# Designing a minibinder against a chorismate–pyruvate lyase family protein

The target is a chorismate–pyruvate lyase family protein from Halomicrobium salinisoli.

Target sequence: MAEDSELRRLLTELQEVCDPPLSPAERILLTTDGTVTRALESLALAPVDVDIVRREVENSTLYRCVTLEPESSRPAITAKTEVDLDAVGGALERKLLSDHRGLGRLLYEGEFETRRDIREIDYQKEAPRFVSESRGPYLTRWYTISLDGEEFTSITEYFSRPELRDLCTRSRTQGQK

Starting binder sequence: SRERLRAALRREAGGNPRLRAIFESFLRRFYAGDKYALYKLFLLEDRVPAEDAPAVRRALNLFVEARR

Here is the predicted structure of the unmutated complex.
């Protein structure tokens, strides 16, 4: 896990280039060590569909691209994942290859002890090509996960700023009923 | 070897000077011990023009093979 001072530094640097500035929801999402799917469901006050749009295994590496789409919305979060299957091995490898659910849920259900380290937080105008319905600009977060002290995966999450803004506005209106 | 990998990467870049520069940069990072070089190249596949994505994927595979 990244040290708290380093994470605050990364967030502060990102805040300097963002227009508008980071919202409270964005700051929480970028820094949470929890499941972003659950966080997004709370933000949207709606179920979130996880859709695997690309999954490949090549040279003992699993490559995965997913979208997280709140009900009646466009994808608010998309993620690109690389898993080193040689580092994982065993039951976790089989689950990763056969299970279409999120990696976080898989790790939790298997009671694996893991460490997350946030490596980079950034701002990007363009969508990755695997997202067909693109609504930039994006905030990005790259983190790694280690199992028993060995890194086995890198994840880059792309947070659509317009879609997150629309969700925050919509859920505020629904809460007023 | 480094020179064999460089030659293979140049072949994949063809006459595209942007790809040549990109692959040379990643070659330097790879041999400098940047353990995230290949991951960054994997991310790049989805940010280059669609016509260049296959060459980036083939370059990624060349690096993976060289790592072994």
């Amino acid at each position: 896990m990244a040290e708290d001072s380093e994470l605050r530094r990364l967030l502060t640097e990102l805040q300097e280039v963002c227009d508008p500035p980071l919202s409270p929801a964005e700051r929480i999402l970028l820094t949470t060590d929890g499941t972003v799917t659950r966080a997004l469901e709370s933000l949207a006050l709606a179920p979130v569909d996880v859709d695997i749009v690309r999954r490949e295994v090549e040279n003992s590496t699993l490559y995965r691209c997913v979208t997280l789409e709140p009900e009646s919305s466009r994808p608010a979060i998309t993620a690109k994942t690389e898993v080193d299957l040689d580092a994982v091995g065993g039951a976790l490898e089989r689950k990763l290859l056969s299970d279409h659910r999120g990696l976080g849920r898989l790790l939790y259900e298997g009671e694996f002890e893991t460490r997350r380290d946030i490596r980079e937080i950034d701002y990007q105008k363009e969508a990755p090509r695997f997202v067909s319905e693109s609504r930039g600009p994006y905030l990005t977060r790259w983190y790694t996960i280690s199992l028993d002290g060995e890194e086995f995966t890198s994840i880059t999450e792309y947070f659509s700023r317009p879609e997150l803004r629309d969700l925050c506005t919509r859920s505020r209106t629904q809460g007023q009923k | 070897s480094r020179e064999r990998l460089r030659a293979a990467l140049r072949r994949e870049a063809g006459g595209n000077p942007r790809l040549r520069a990109i692959f040379e940069s990643f070659l330097r990072r790879f041999y400098a011990g940047d353990k995230y070089a290949l991951y960054k190249l994997f991310l790049l596949e989805d940010r280059v023009p669609a016509e260049d994505a296959p060459a980036v994927r083939r370059a990624l595979n060349l690096f993976v093979e060289a790592r072994r």

All structures here were computed rather than measured, so every effect on binding is a prediction.

## 1. F42I

Binder residue F42, in helix 3, rested against the target's Y63, K80, T81 and E82. With isoleucine there, the binder was predicted to bind worse than the starting design, which remained the current lead. No reliable pose emerged, perhaps because a short, branched side chain could not cover the patch as a flat ring did.

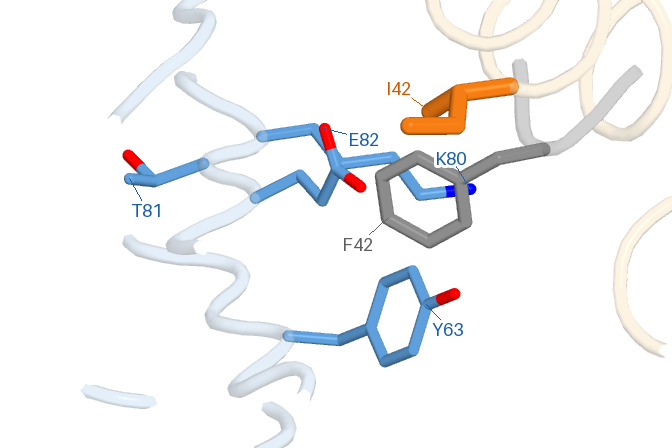
F42I beside target Y63, K80, T81 and E82, with the old side chain gray, the new one orange and target residues blue. Here and below, any dashes link polar atoms that lie close in one sampled model; the text counts only contacts that most of the models share.

## 2. Y39H

Y39, also in helix 3, lay against the target's E82, W142 and S154 and hydrogen-bonded to T156. The computed verdict on Y39H was stabilizing, making this variant the current lead. Histidine kept those partners, reached I155 and hydrogen-bonded to E82. A compact, polar ring probably suited this partly aromatic, partly polar site.

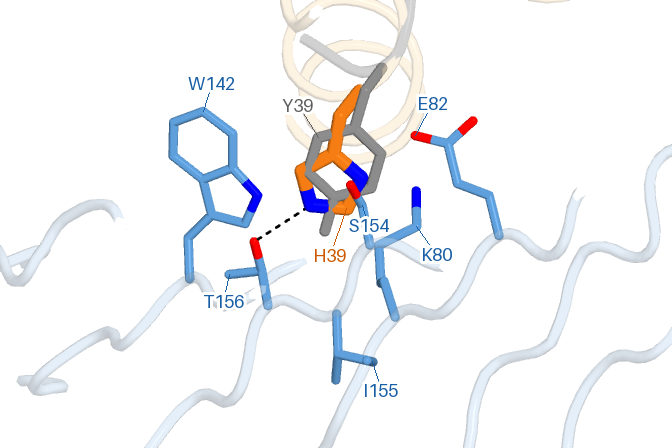
Y39H with target E82, W142, S154, I155 and T156.

## 3. Y36R and N61W

The binder's Y36 hydrogen-bonded to the target's R119 and E151 and leaned on W142, while N61 in helix 4 hydrogen-bonded to target E58. Owing to Y36R and N61W, the modeled complex weakened sharply. It had no dependable pose. A positive charge near R119 or a bulky ring near E58 could have been responsible.

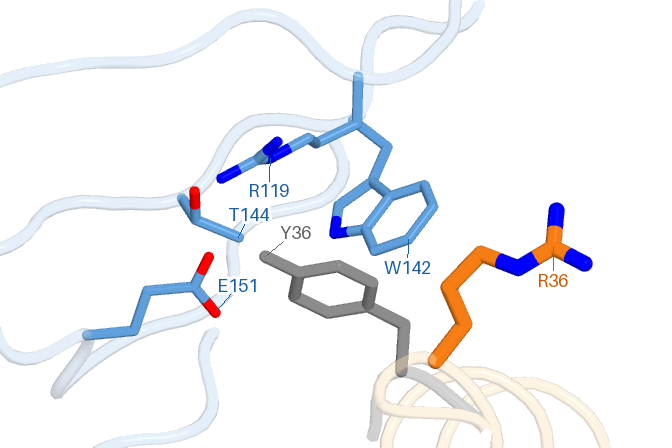
Y36R with target R119, W142, T144 and E151.

## 4. E65A

E65, in helix 4, only grazed the target's N59. With alanine in place, the target was predicted to be engaged about as well as by the current lead, which stood. The contact stayed marginal, suggesting that the glutamate had contributed little.

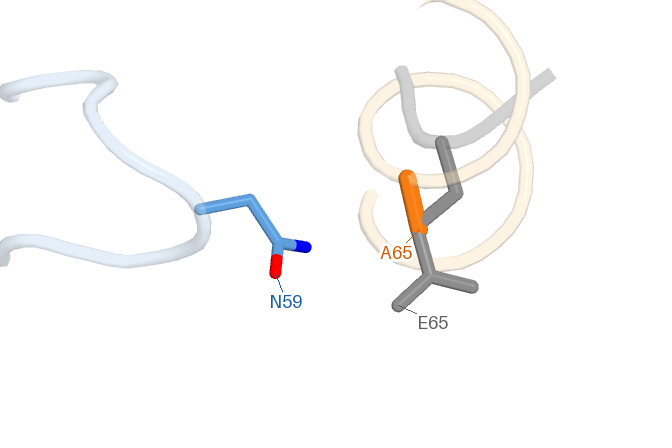
E65A near target N59.

## 5. D46R and L60D

The binder's D46 formed salt bridges with the target's R54 and K80, nestled against P128 and F130, and bonded backbone to backbone with R129. L60 rested on target Y63. With D46R and L60D, predicted binding ended up far worse, and the binder could not be placed reliably. Reversing a charge among basic residues was a plausible cause, but so was replacing a hydrophobic contact with an acid.

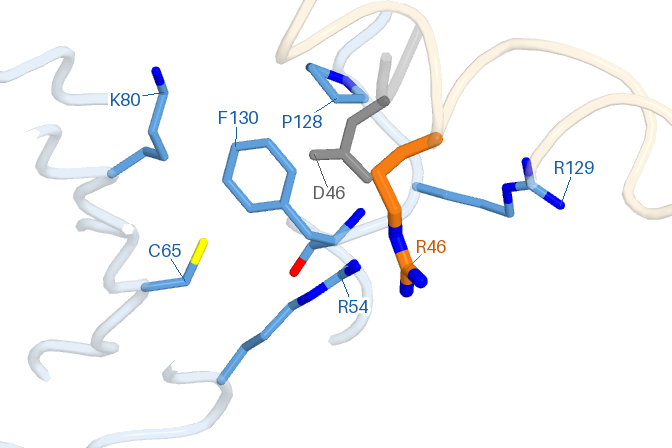
D46R with target R54, K80, P128, R129 and F130.

## 6. E65S

This variant put serine in place of E65, on the fringe of the target's N59. The mutation was computed to be neutral and was not kept. Serine hardly reached N59 either, consistent with a tolerant edge position.

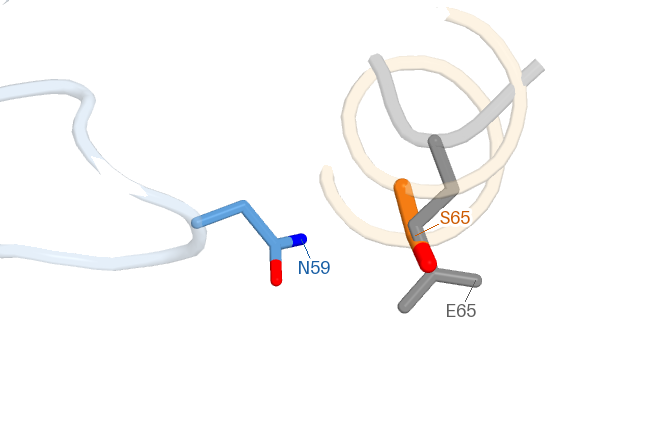
E65S near target N59.

## 7. V64S

V64, in helix 4, made only glancing contact with the target's N59, T61 and Y63. Owing to V64S, the modeled complex strengthened, and the current lead now carried Y39H and V64S. The new hydroxyl allowed a hydrogen bond to N59, and farther off, binder E45 paired with target R54. A small polar residue probably matched this polar edge better than valine.

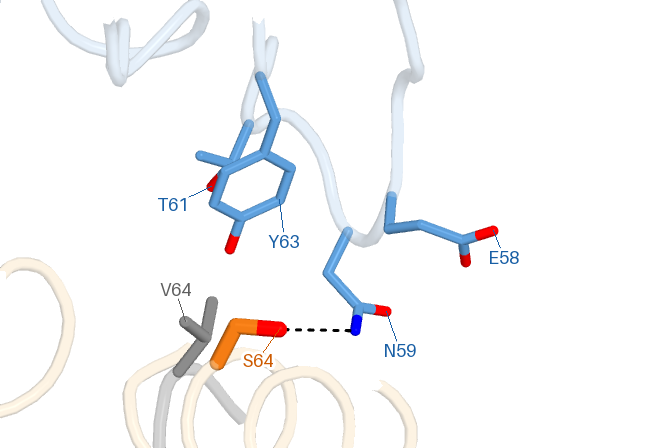
V64S with target E58, N59, T61 and Y63.

## 8. L38Q

L38, in helix 3, just brushed the target's E82. With L38Q in place, predicted engagement matched that of the current lead, which was retained. Glutamine remained peripheral. Binder S64 lost its hydrogen bond to target N59 at no clear cost, so that bond may not have been serine's whole advantage.

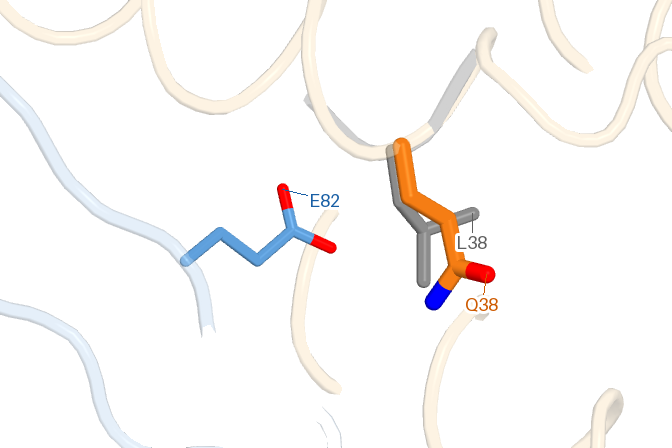
L38Q near target E82.

## 9. A50E

A50, in helix 4, scarcely touched the target's R129. As for A50E, the binder was predicted to bind about as well as before, and alanine stayed. The glutamate formed no salt bridge with R129: a nearby opposite charge was apparently not enough.

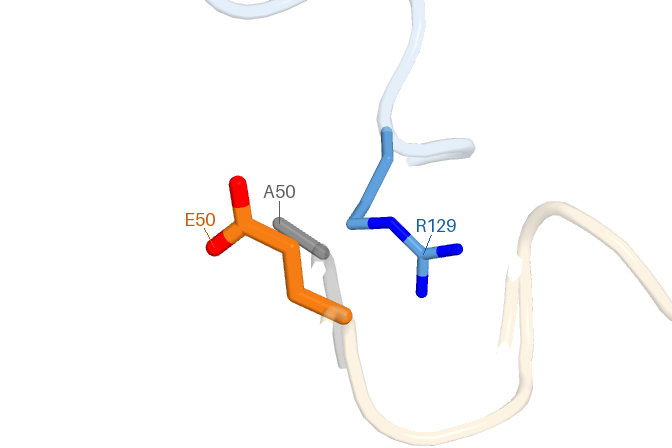
A50E near target R129.

## 10. F42G

In the current lead, F42 covered the target's Y63, C65, K80, T81 and E82. Glycine at this position was computed to be strongly destabilizing. The model gave no trustworthy pose. Removing the ring presumably emptied a central contact, and glycine may also have loosened the helix.

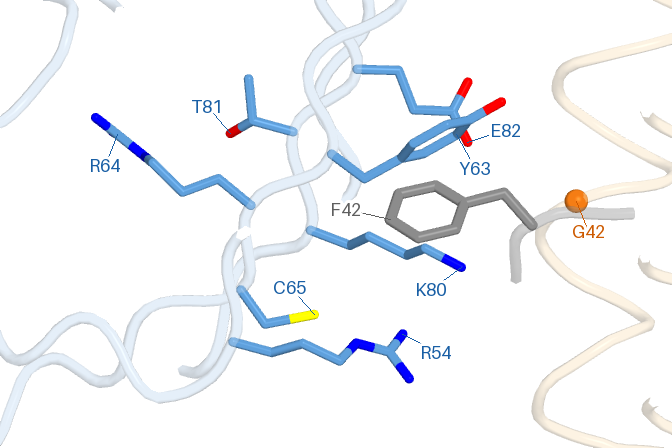
F42G with target Y63, C65, K80, T81 and E82.

## 11. E65S and R68N

Binder E65 skimmed the target's N59, while the terminal R68 touched N59, hydrogen-bonded to S60 and formed a salt bridge with D86. Owing to E65S and R68N, the predicted complex weakened. Asparagine managed only a hydrogen bond to the N59 backbone. Since E65S alone had been neutral in an earlier lead, losing arginine's reach and charge was the likelier cause.

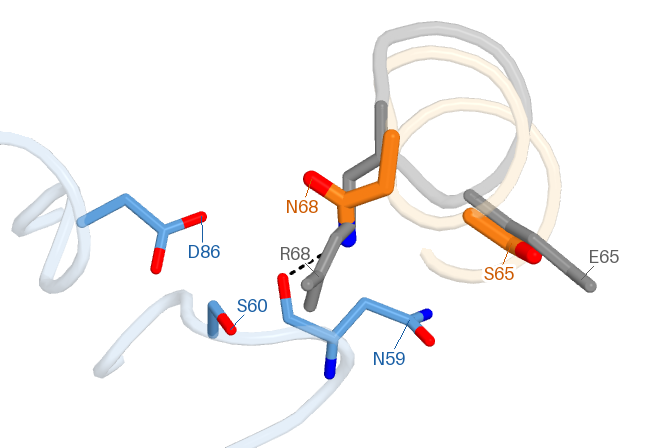
R68N and E65S with target N59, S60 and D86.

## 12. R57M

R57, in helix 4, formed a salt bridge with the target's E56 but sat near the like-charged R54. With methionine in place, modeled engagement was about level with the current lead, which did not change. M57 settled against target Y63. New packing and relief from repulsion may have offset the lost salt bridge.

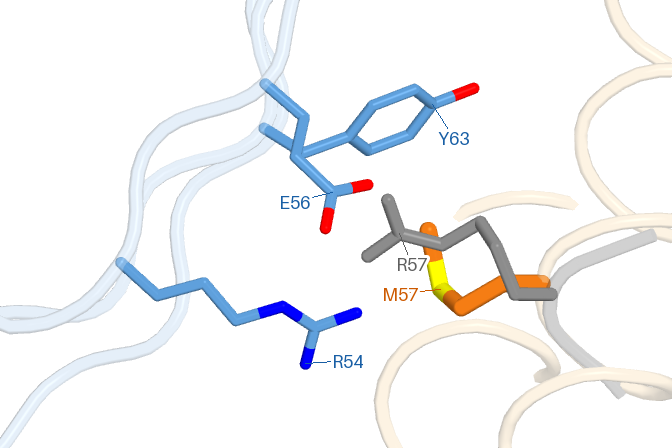
R57M with target R54, E56 and Y63.

## 13. Y36F and L60R

Binder Y36 hydrogen-bonded to the target's R119 and E151 and lay against W142 and T144, while L60 contacted Y63. With Y36F and L60R, predicted binding ended up much as before, and neither was adopted. F36 kept the packing without the hydrogen bonds. R60 still touched Y63 and took over the salt bridge to target E56 from binder R57. The hydroxyl at 36 looked dispensable, although the mutations could have offset each other.

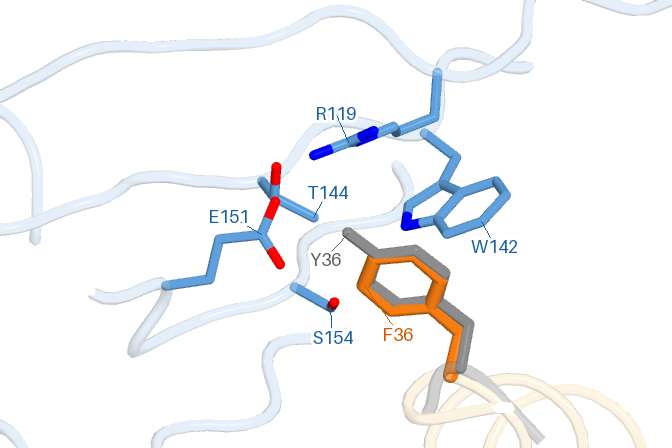
Y36F with target R119, W142, T144 and E151.

## 14. H39S

The binder's H39 hydrogen-bonded to the target's E82 and T156 and fitted against W142, S154 and I155. The computed verdict on H39S was severely destabilizing. No convincing pose remained. Serine can hydrogen-bond, but it probably left too much of the space empty that tyrosine and histidine had filled.

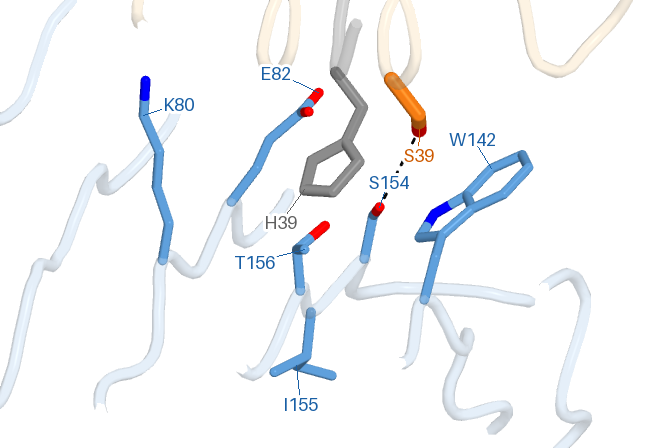
H39S with target E82, W142, S154, I155 and T156.

## 15. R47K

R47, at the end of helix 3, leaned on the target's Q124. After R47K, the modeled complex held about as before, and the current lead stood. Lysine only brushed Q124 and target R129, suggesting that arginine's contact mattered little.

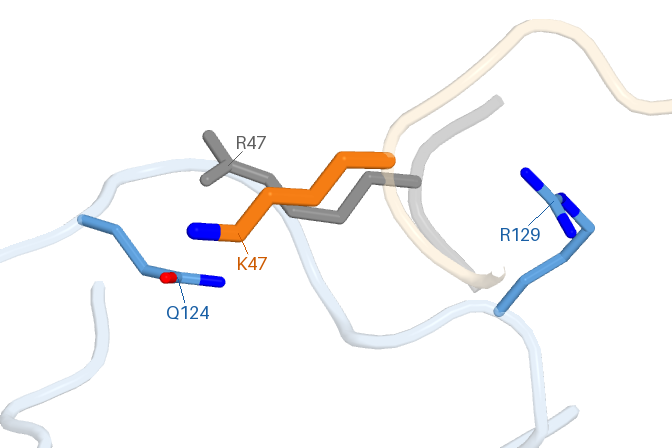
R47K with target Q124 and R129.

## 16. F42W

This variant swapped F42, seated on the target's Y63, C65 and K80 through E82, for a larger ring. With tryptophan in place, predicted engagement fell below the current lead's. W42 kept the same partners, but binder D46 lost its salt bridge to target R54 and its contact with F130. The bulk may have nudged the helix, though neutral variants had shown such losses too, so the contacts did not settle the cause.

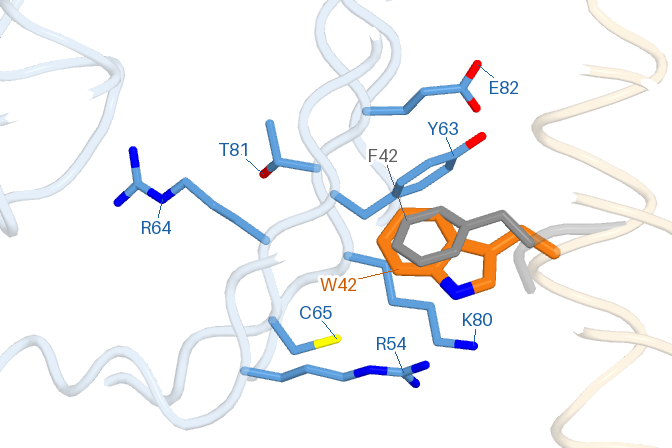
F42W with target R54, Y63, C65, K80, T81 and E82.

## 17. R47E and A53F

Binder R47 rested on the target's Q124, and A53 in helix 4 was almost out of reach of target R129. With R47E and A53F, the binder was predicted to bind better, and both were kept. F53 lay against target R54, while E47 only skirted Q124, R129 and Y158. Binder L38 also settled onto target Y63 and E82. Aromatic rings often pack well against arginine, and an acid may have suited the basic surroundings, but neither mutation was tested alone.

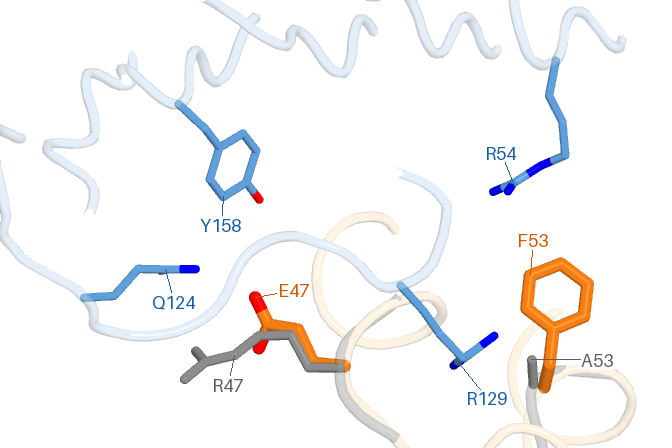
R47E and A53F with target R54, Q124, R129 and Y158.

## The final design

The best design combined Y39H, R47E, A53F and V64S. It had a confidently modeled interface and was predicted to bind far better than the starting design.

Final binder sequence: SRERLRAALRREAGGNPRLRAIFESFLRRFYAGDKYALHKLFLLEDEVPAEDFPAVRRALNLFSEARR

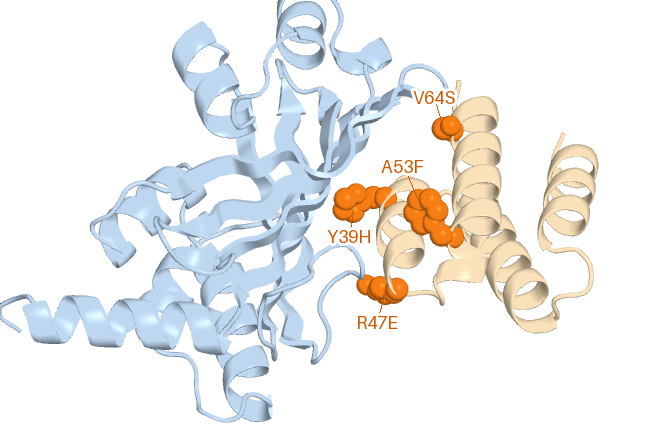
The final complex, with the target pale blue, the binder pale orange and side chains that differ from the start as orange spheres.

## What this target wants

The predictions favor a binder whose helix 3 lays well-sized rings on the target's strands. At binder position 42, over target Y63 and K80 through E82, phenylalanine beat smaller and larger replacements. At 39, beside target W142 and T156, histidine did best, although its hydrogen bond to E82 did not persist. An aromatic at 36 and an acid at 46, facing target R54 and K80, also look worth keeping, on the weaker evidence of paired mutations.

Along the rest of the binder, the models favor serine at 64 near target N59 and arginine at 68 reaching target D86. They also favor glutamate at 47 together with phenylalanine at 53, near the target's R129 and R54. Binder positions 38, 50, 57 and 65 tolerated the substitutions tried.

The predictions argue most strongly against stripping the ring from 39 or 42, and against the combinations Y36R with N61W and D46R with L60D.